Residue replacements in a minibinder against an NADPH-dependent FMN reductase

The target was an NADPH-dependent FMN reductase from Rhodobacterales, with the sequence: MLTLQIILGSIRQGRGGVSVARWFEEAARQDGRFNVEFVDLLELNLPMMDEPNHPRLAQYTHEHTRRFSELISRGDAYVFVSSEYNFGIPGALKNALDYLALEWAGKPMSVFSYGGISGAIRAAEDLRRTAVALNMVPLNHNIVAPLYTQQCDDEGRFSPNPVQADAAQDVLNALSEWGEMLRNRRQARH

The starting design was a 64-residue minibinder with the sequence: MDEDDLDDDWDEGPIRFDRLFERAGDDAARKARVLRRFSKNPMLAQVVRVLAANDPEVARLLAR

All structures and binding effects described here are computed predictions, and experiments might show something different.

The first trial applied F17K+Q46Y to the starting design. F17, in binder helix 1, had rested against target I117, while Q46, in helix 3, had touched target V144 and hydrogen-bonded to the backbone of target N142. Computed binding went down, and the starting design remained the running best. The variant could not be placed reliably on the target, so its contacts were unknown. Either a charge beside the nonpolar I117 or the loss of the glutamine amide could have been responsible.

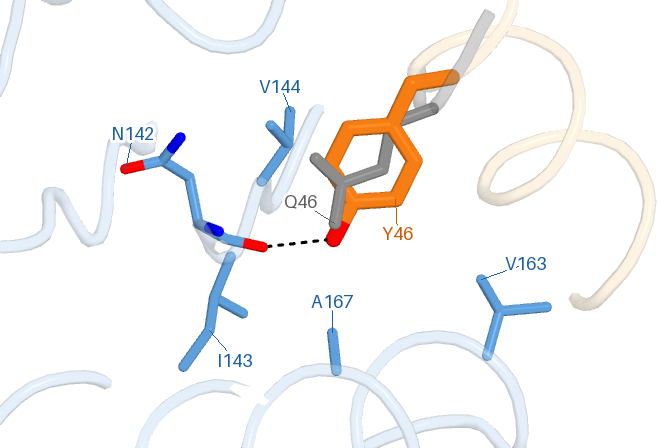
Binder replacement Q46Y, with the old side chain in gray, the new one in orange and target residues, including N142, V144 and V163, in blue. In every panel, a dashed line is a polar contact in that particular model; a bond that most other predictions lack is treated as absent in the text.

The second trial, R64E, reversed the side-chain charge at the binder's C-terminus, where the arginine had made no lasting contact with the target. The variant ranked about the same and was not kept. The glutamate also stayed clear of the target, which probably explained why the charge mattered so little.

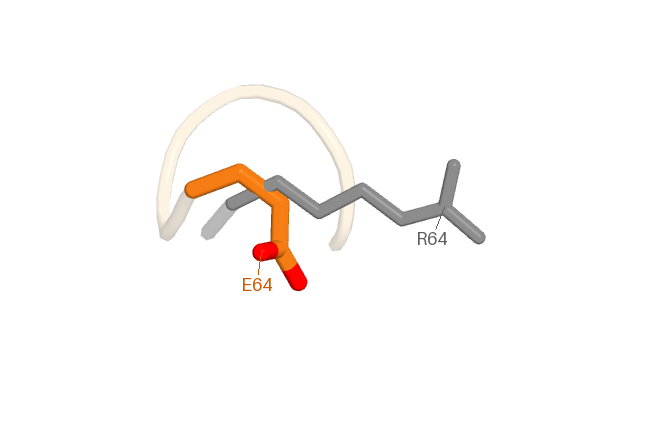
Binder replacement R64E, with no target residue near enough to be shown.

In the third trial, F17M+Q46R again replaced the binder ring lying on target I117 and the glutamine that engaged target N142 and V144. The pair was predicted to weaken binding and was dropped. No dependable model of the complex emerged. Methionine is nonpolar but lacks a flat, rigid face, and arginine is longer than glutamine and charged, so either might have fitted poorly.

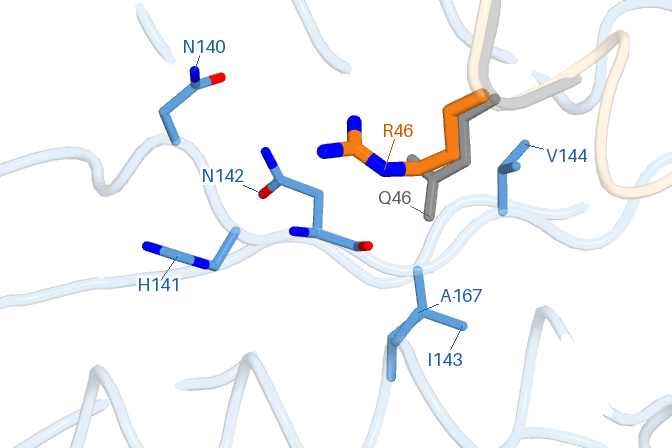
Binder replacement Q46R beside target residues N140 to V144 and A167.

The fourth trial, F17W+F21L, changed both helix 1 phenylalanines that touched target I117. This design ranked lower than the running best and was set aside. Its position on the target was uncertain. Enlarging one side chain while shrinking the other may have spoiled the fit around I117 even though both stayed hydrophobic, but their separate effects could not be resolved.

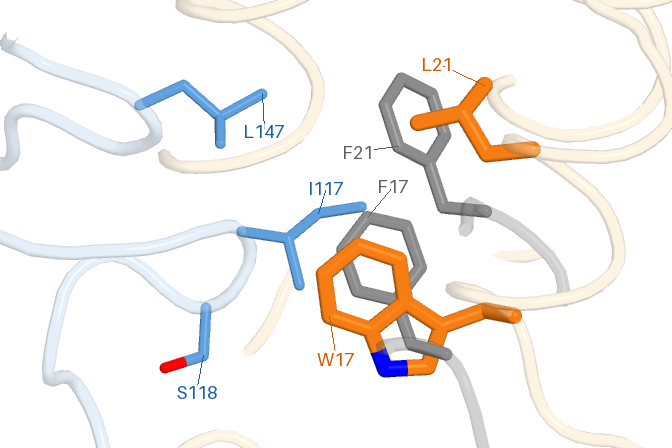
Binder replacements F17W+F21L with target I117, S118 and L147.

The fifth trial introduced N54F in helix 3, where the asparagine had lain against target Q151 and hydrogen-bonded to target Q151 and N161. The replacement was expected to reduce affinity and was not retained. The phenylalanine touched target L147 and Q151 but made no hydrogen bonds, and elsewhere the salt bridge between binder D18 and target R122 disappeared. Nonpolar contact apparently could not make up for an amide that paired with the target's own amides.

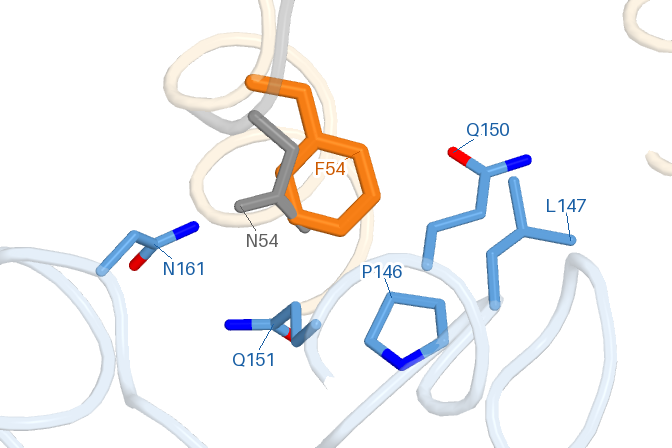
Binder replacement N54F among target P146, L147, Q150, Q151 and N161.

Q46H+N54Y, the sixth trial, altered the binder's hydrogen-bonding partner for the target N142 backbone together with its partner for target Q151 and N161. Computed binding fell sharply, leaving the running best unchanged. The variant had no trustworthy bound arrangement. Exchanging both amides for rings may have deprived helix 3 of the polar contacts that aligned it, although the share due to each replacement was unknown.

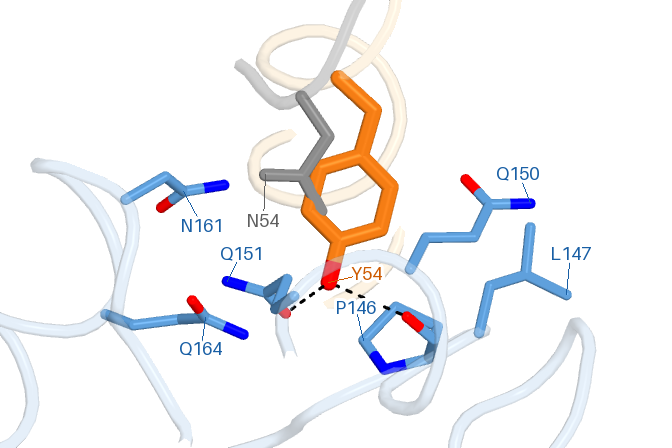
Binder replacement N54Y with nearby target residues, including L147, Q151 and N161.

The seventh trial tested P14D at a helix 1 proline that had leaned on target I121. Predicted binding was essentially unchanged, and the proline stayed. The aspartate made no persistent target contact, while binder A53 picked up a contact with target V163. The proline's contribution was therefore probably modest, or was offset by that gain.

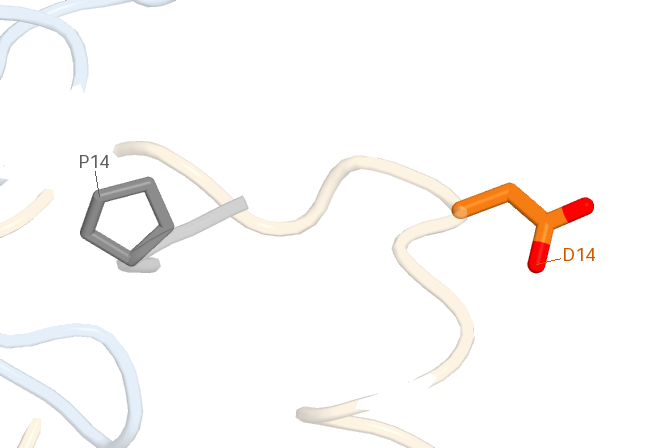
Binder replacement P14D, with the old binder overlaid on the new pose and no target residue within drawing range.

The eighth trial combined L6E+E12D, both at binder loop positions with no sustained contact with the target. Computed binding went up, and this design became the running best. Neither new residue engaged the target steadily, so the contacts did not explain the gain, and it could not be assigned to either replacement alone.

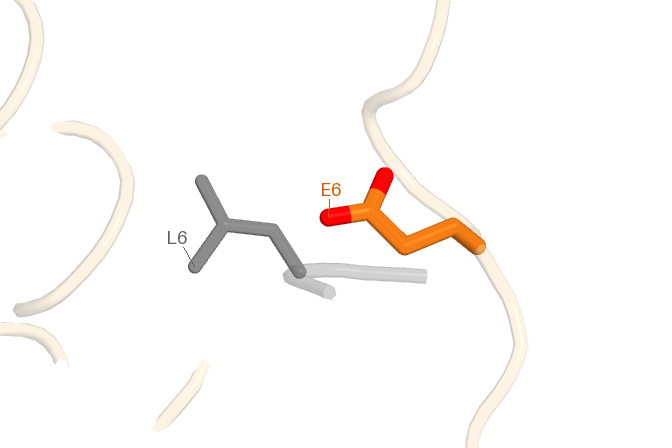
Binder replacement L6E, with the old binder superimposed on the new pose and no target residue close enough to appear.

On that background, the ninth trial made F17Y+L51I. Binder F17 had contacted target I117, and binder L51 had sat against target P146 and L147. The variant ranked far lower and was discarded. Y17 still touched I117, and I51 reached I117 as well as P146 and L147, but the binder shifted as a whole. Although binder A53 gained target V163, binder P14 and I15 parted from target I121 and F87, respectively, and binder D18 lost a hydrogen bond to target S118. The added hydroxyl, the altered branching or both may have displaced helix 1.

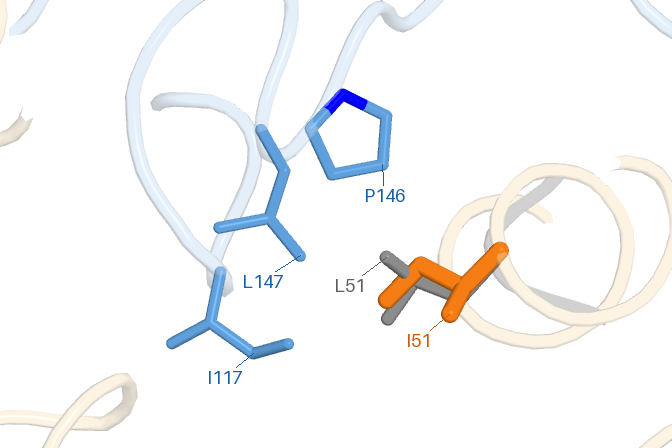
Binder replacement L51I with target I117, P146 and L147.

The tenth trial, L51Q, put a polar side chain in place of the leucine that touched target P146 and L147. Expected affinity stayed about level, and the leucine was retained. The glutamine kept the P146 contact, gave up L147 and hydrogen-bonded to the backbone of target I117, while binder A53 again reached target V163. These gains plausibly balanced the lost hydrophobic contact.

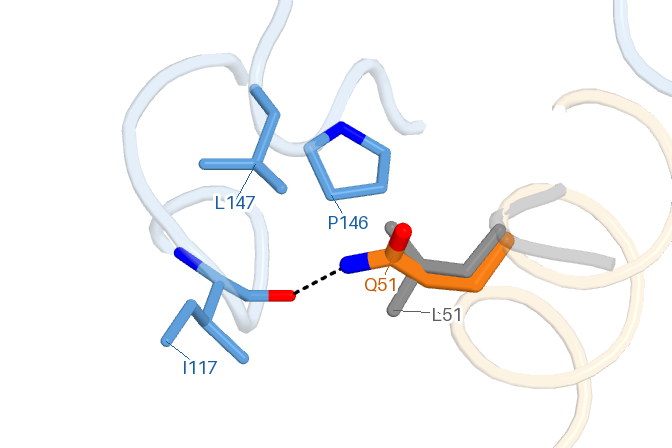
Binder replacement L51Q beside target I117, P146 and L147.

The eleventh trial was D18S+L51A. In the running best, binder D18 touched target I117, hydrogen-bonded to the side chain and backbone of target S118 and formed a salt bridge with target R122, while binder L51 covered target P146 and L147. The combination was predicted to weaken binding greatly and was rejected. Its contacts could not be assigned with confidence. Serine cannot form a salt bridge and alanine offers little surface for packing, so both helices may have lost support at once.

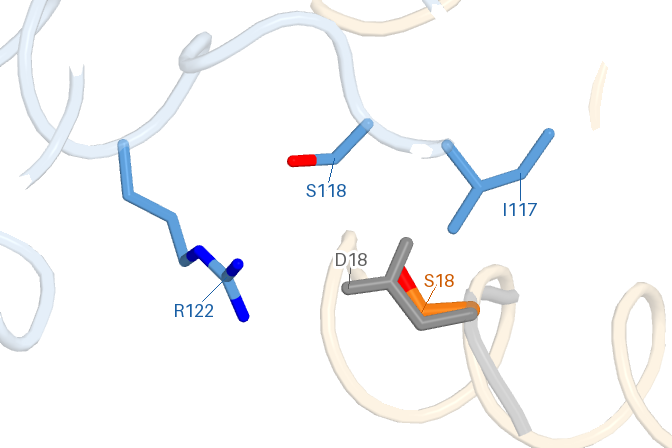
Binder replacement D18S with target I117, S118 and R122.

In the twelfth trial, I15V removed a methyl group from the helix 1 residue that met target F87. This replacement was expected to enhance affinity, and it joined L6E+E12D in the running best. Valine kept the contact with F87. The smaller branched side chain may have sat more comfortably against the ring, but the unchanged contacts offered no firm explanation.

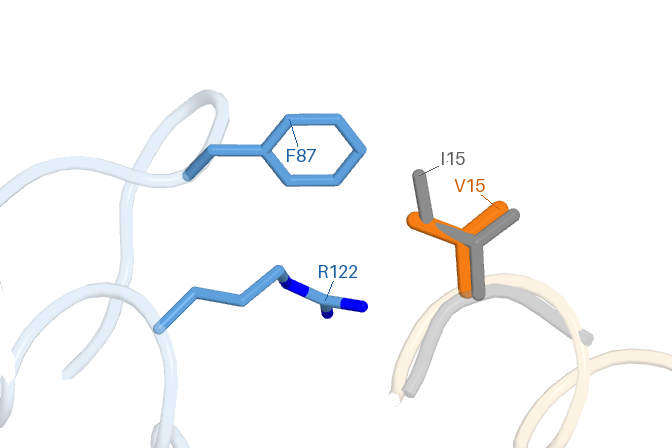
Binder replacement I15V near target F87 and R122.

The thirteenth trial made V50A in helix 3. The valine had nestled among target P146, V163 and Q164, with its backbone hydrogen-bonded to target N161. Computed binding went down, so the valine was kept. Alanine preserved the backbone hydrogen bond and the P146 contact but no longer reached V163 or Q164, suggesting that valine's bulk was needed to fill this part of the target surface.

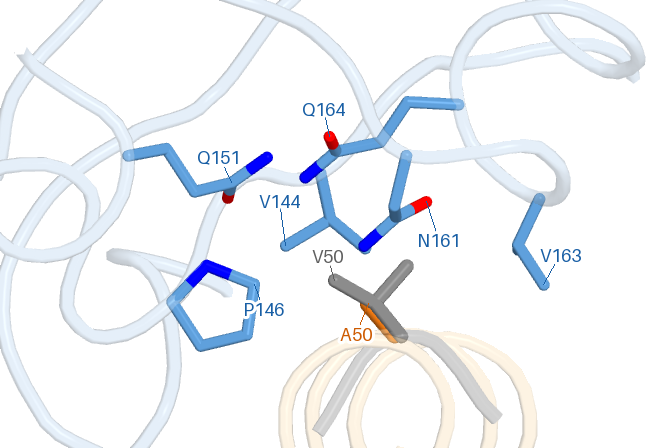
Binder replacement V50A among target residues including P146, N161, V163 and Q164.

F17D, the fourteenth trial, changed only the binder phenylalanine at position 17, which had lain on target I117. The design ranked far below the running best and was not carried forward. The aspartate held no stable target contact, and the binder moved. Binder F38 came to rest on I117, while binder P14 lost target I121 and R122 and binder V15 lost target F87. A short, charged side chain was probably a poor partner for isoleucine, and the ring appeared to have helped seat helix 1. This reading agreed with the earlier paired replacements at position 17, all of which ranked lower.

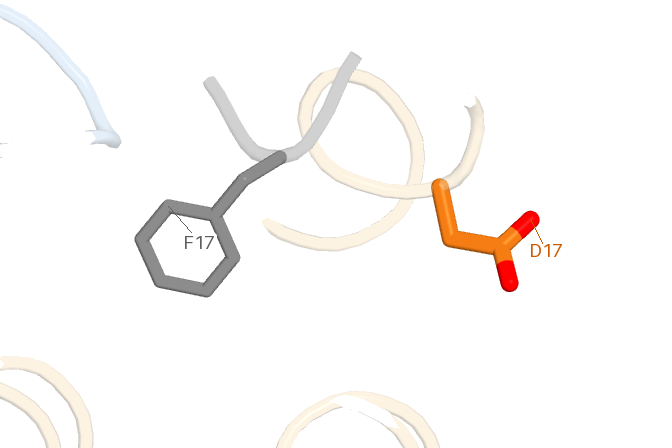
Binder replacement F17D, with the old binder laid over the new pose and no target residue near enough to be drawn.

The fifteenth trial, D18E, lengthened the acidic binder side chain that touched target I117, hydrogen-bonded to target S118 and paired with target R122. It was predicted to strengthen binding and entered the running best. Glutamate retained the I117 contact, the salt bridge and the hydrogen bond to the S118 side chain. It also packed against S118, though it no longer bonded to that residue's backbone. The extra methylene may have added contact surface while letting the carboxylate meet R122 at a more favorable distance.

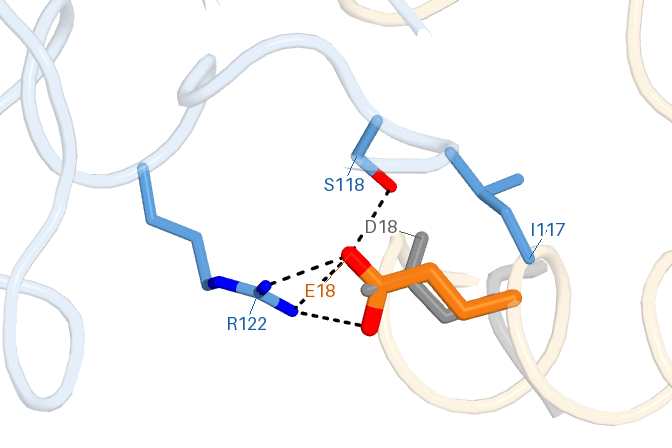
Binder replacement D18E beside target I117, S118 and R122.

The best design overall carried L6E+E12D+I15V+D18E, ranked far higher than the starting design and had a confidently predicted interface. Its sequence was: MDEDDEDDDWDDGPVRFERLFERAGDDAARKARVLRRFSKNPMLAQVVRVLAANDPEVARLLAR

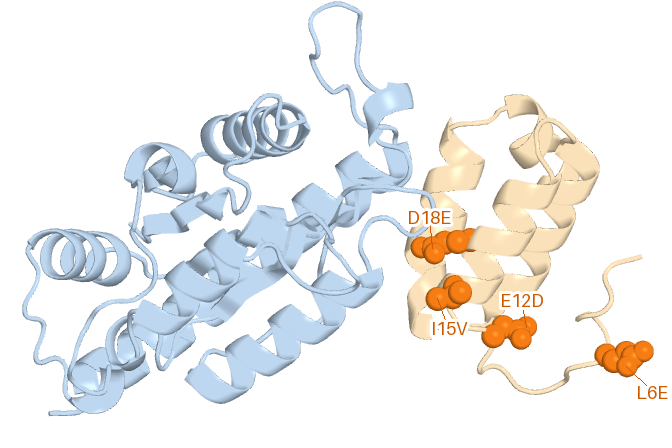
The whole final complex, with the target in pale blue, the binder in pale orange and the side chains that differ from the start as orange spheres.

Taken together, the predictions favored a binder that engaged this target through helices 1 and 3. On helix 1, they favored phenylalanines at positions 17 and 21 against target I117, although position 21 was never changed alone. Valine was preferred to isoleucine at position 15, against target F87, and glutamate to aspartate at position 18, against target S118 and R122. On helix 3, they favored valine's bulk at position 50, against target P146, V163 and Q164, and asparagine at position 54, bonding to target Q151 and N161. Glutamine at position 46 appeared to suit the target N142 backbone, though that evidence came only from paired replacements. Binder M43, V47, R49 and A53 also lined the interface but were not varied.

Binder positions 14, 51 and 64 each tolerated a polar or charged replacement, and the loop pair L6E+E12D improved computed binding without steady target contact. The predictions argued against aspartate at position 17, alanine at position 50 and an aromatic ring at position 54, and against every tested combination that removed F17, Q46 or the negative charge at position 18.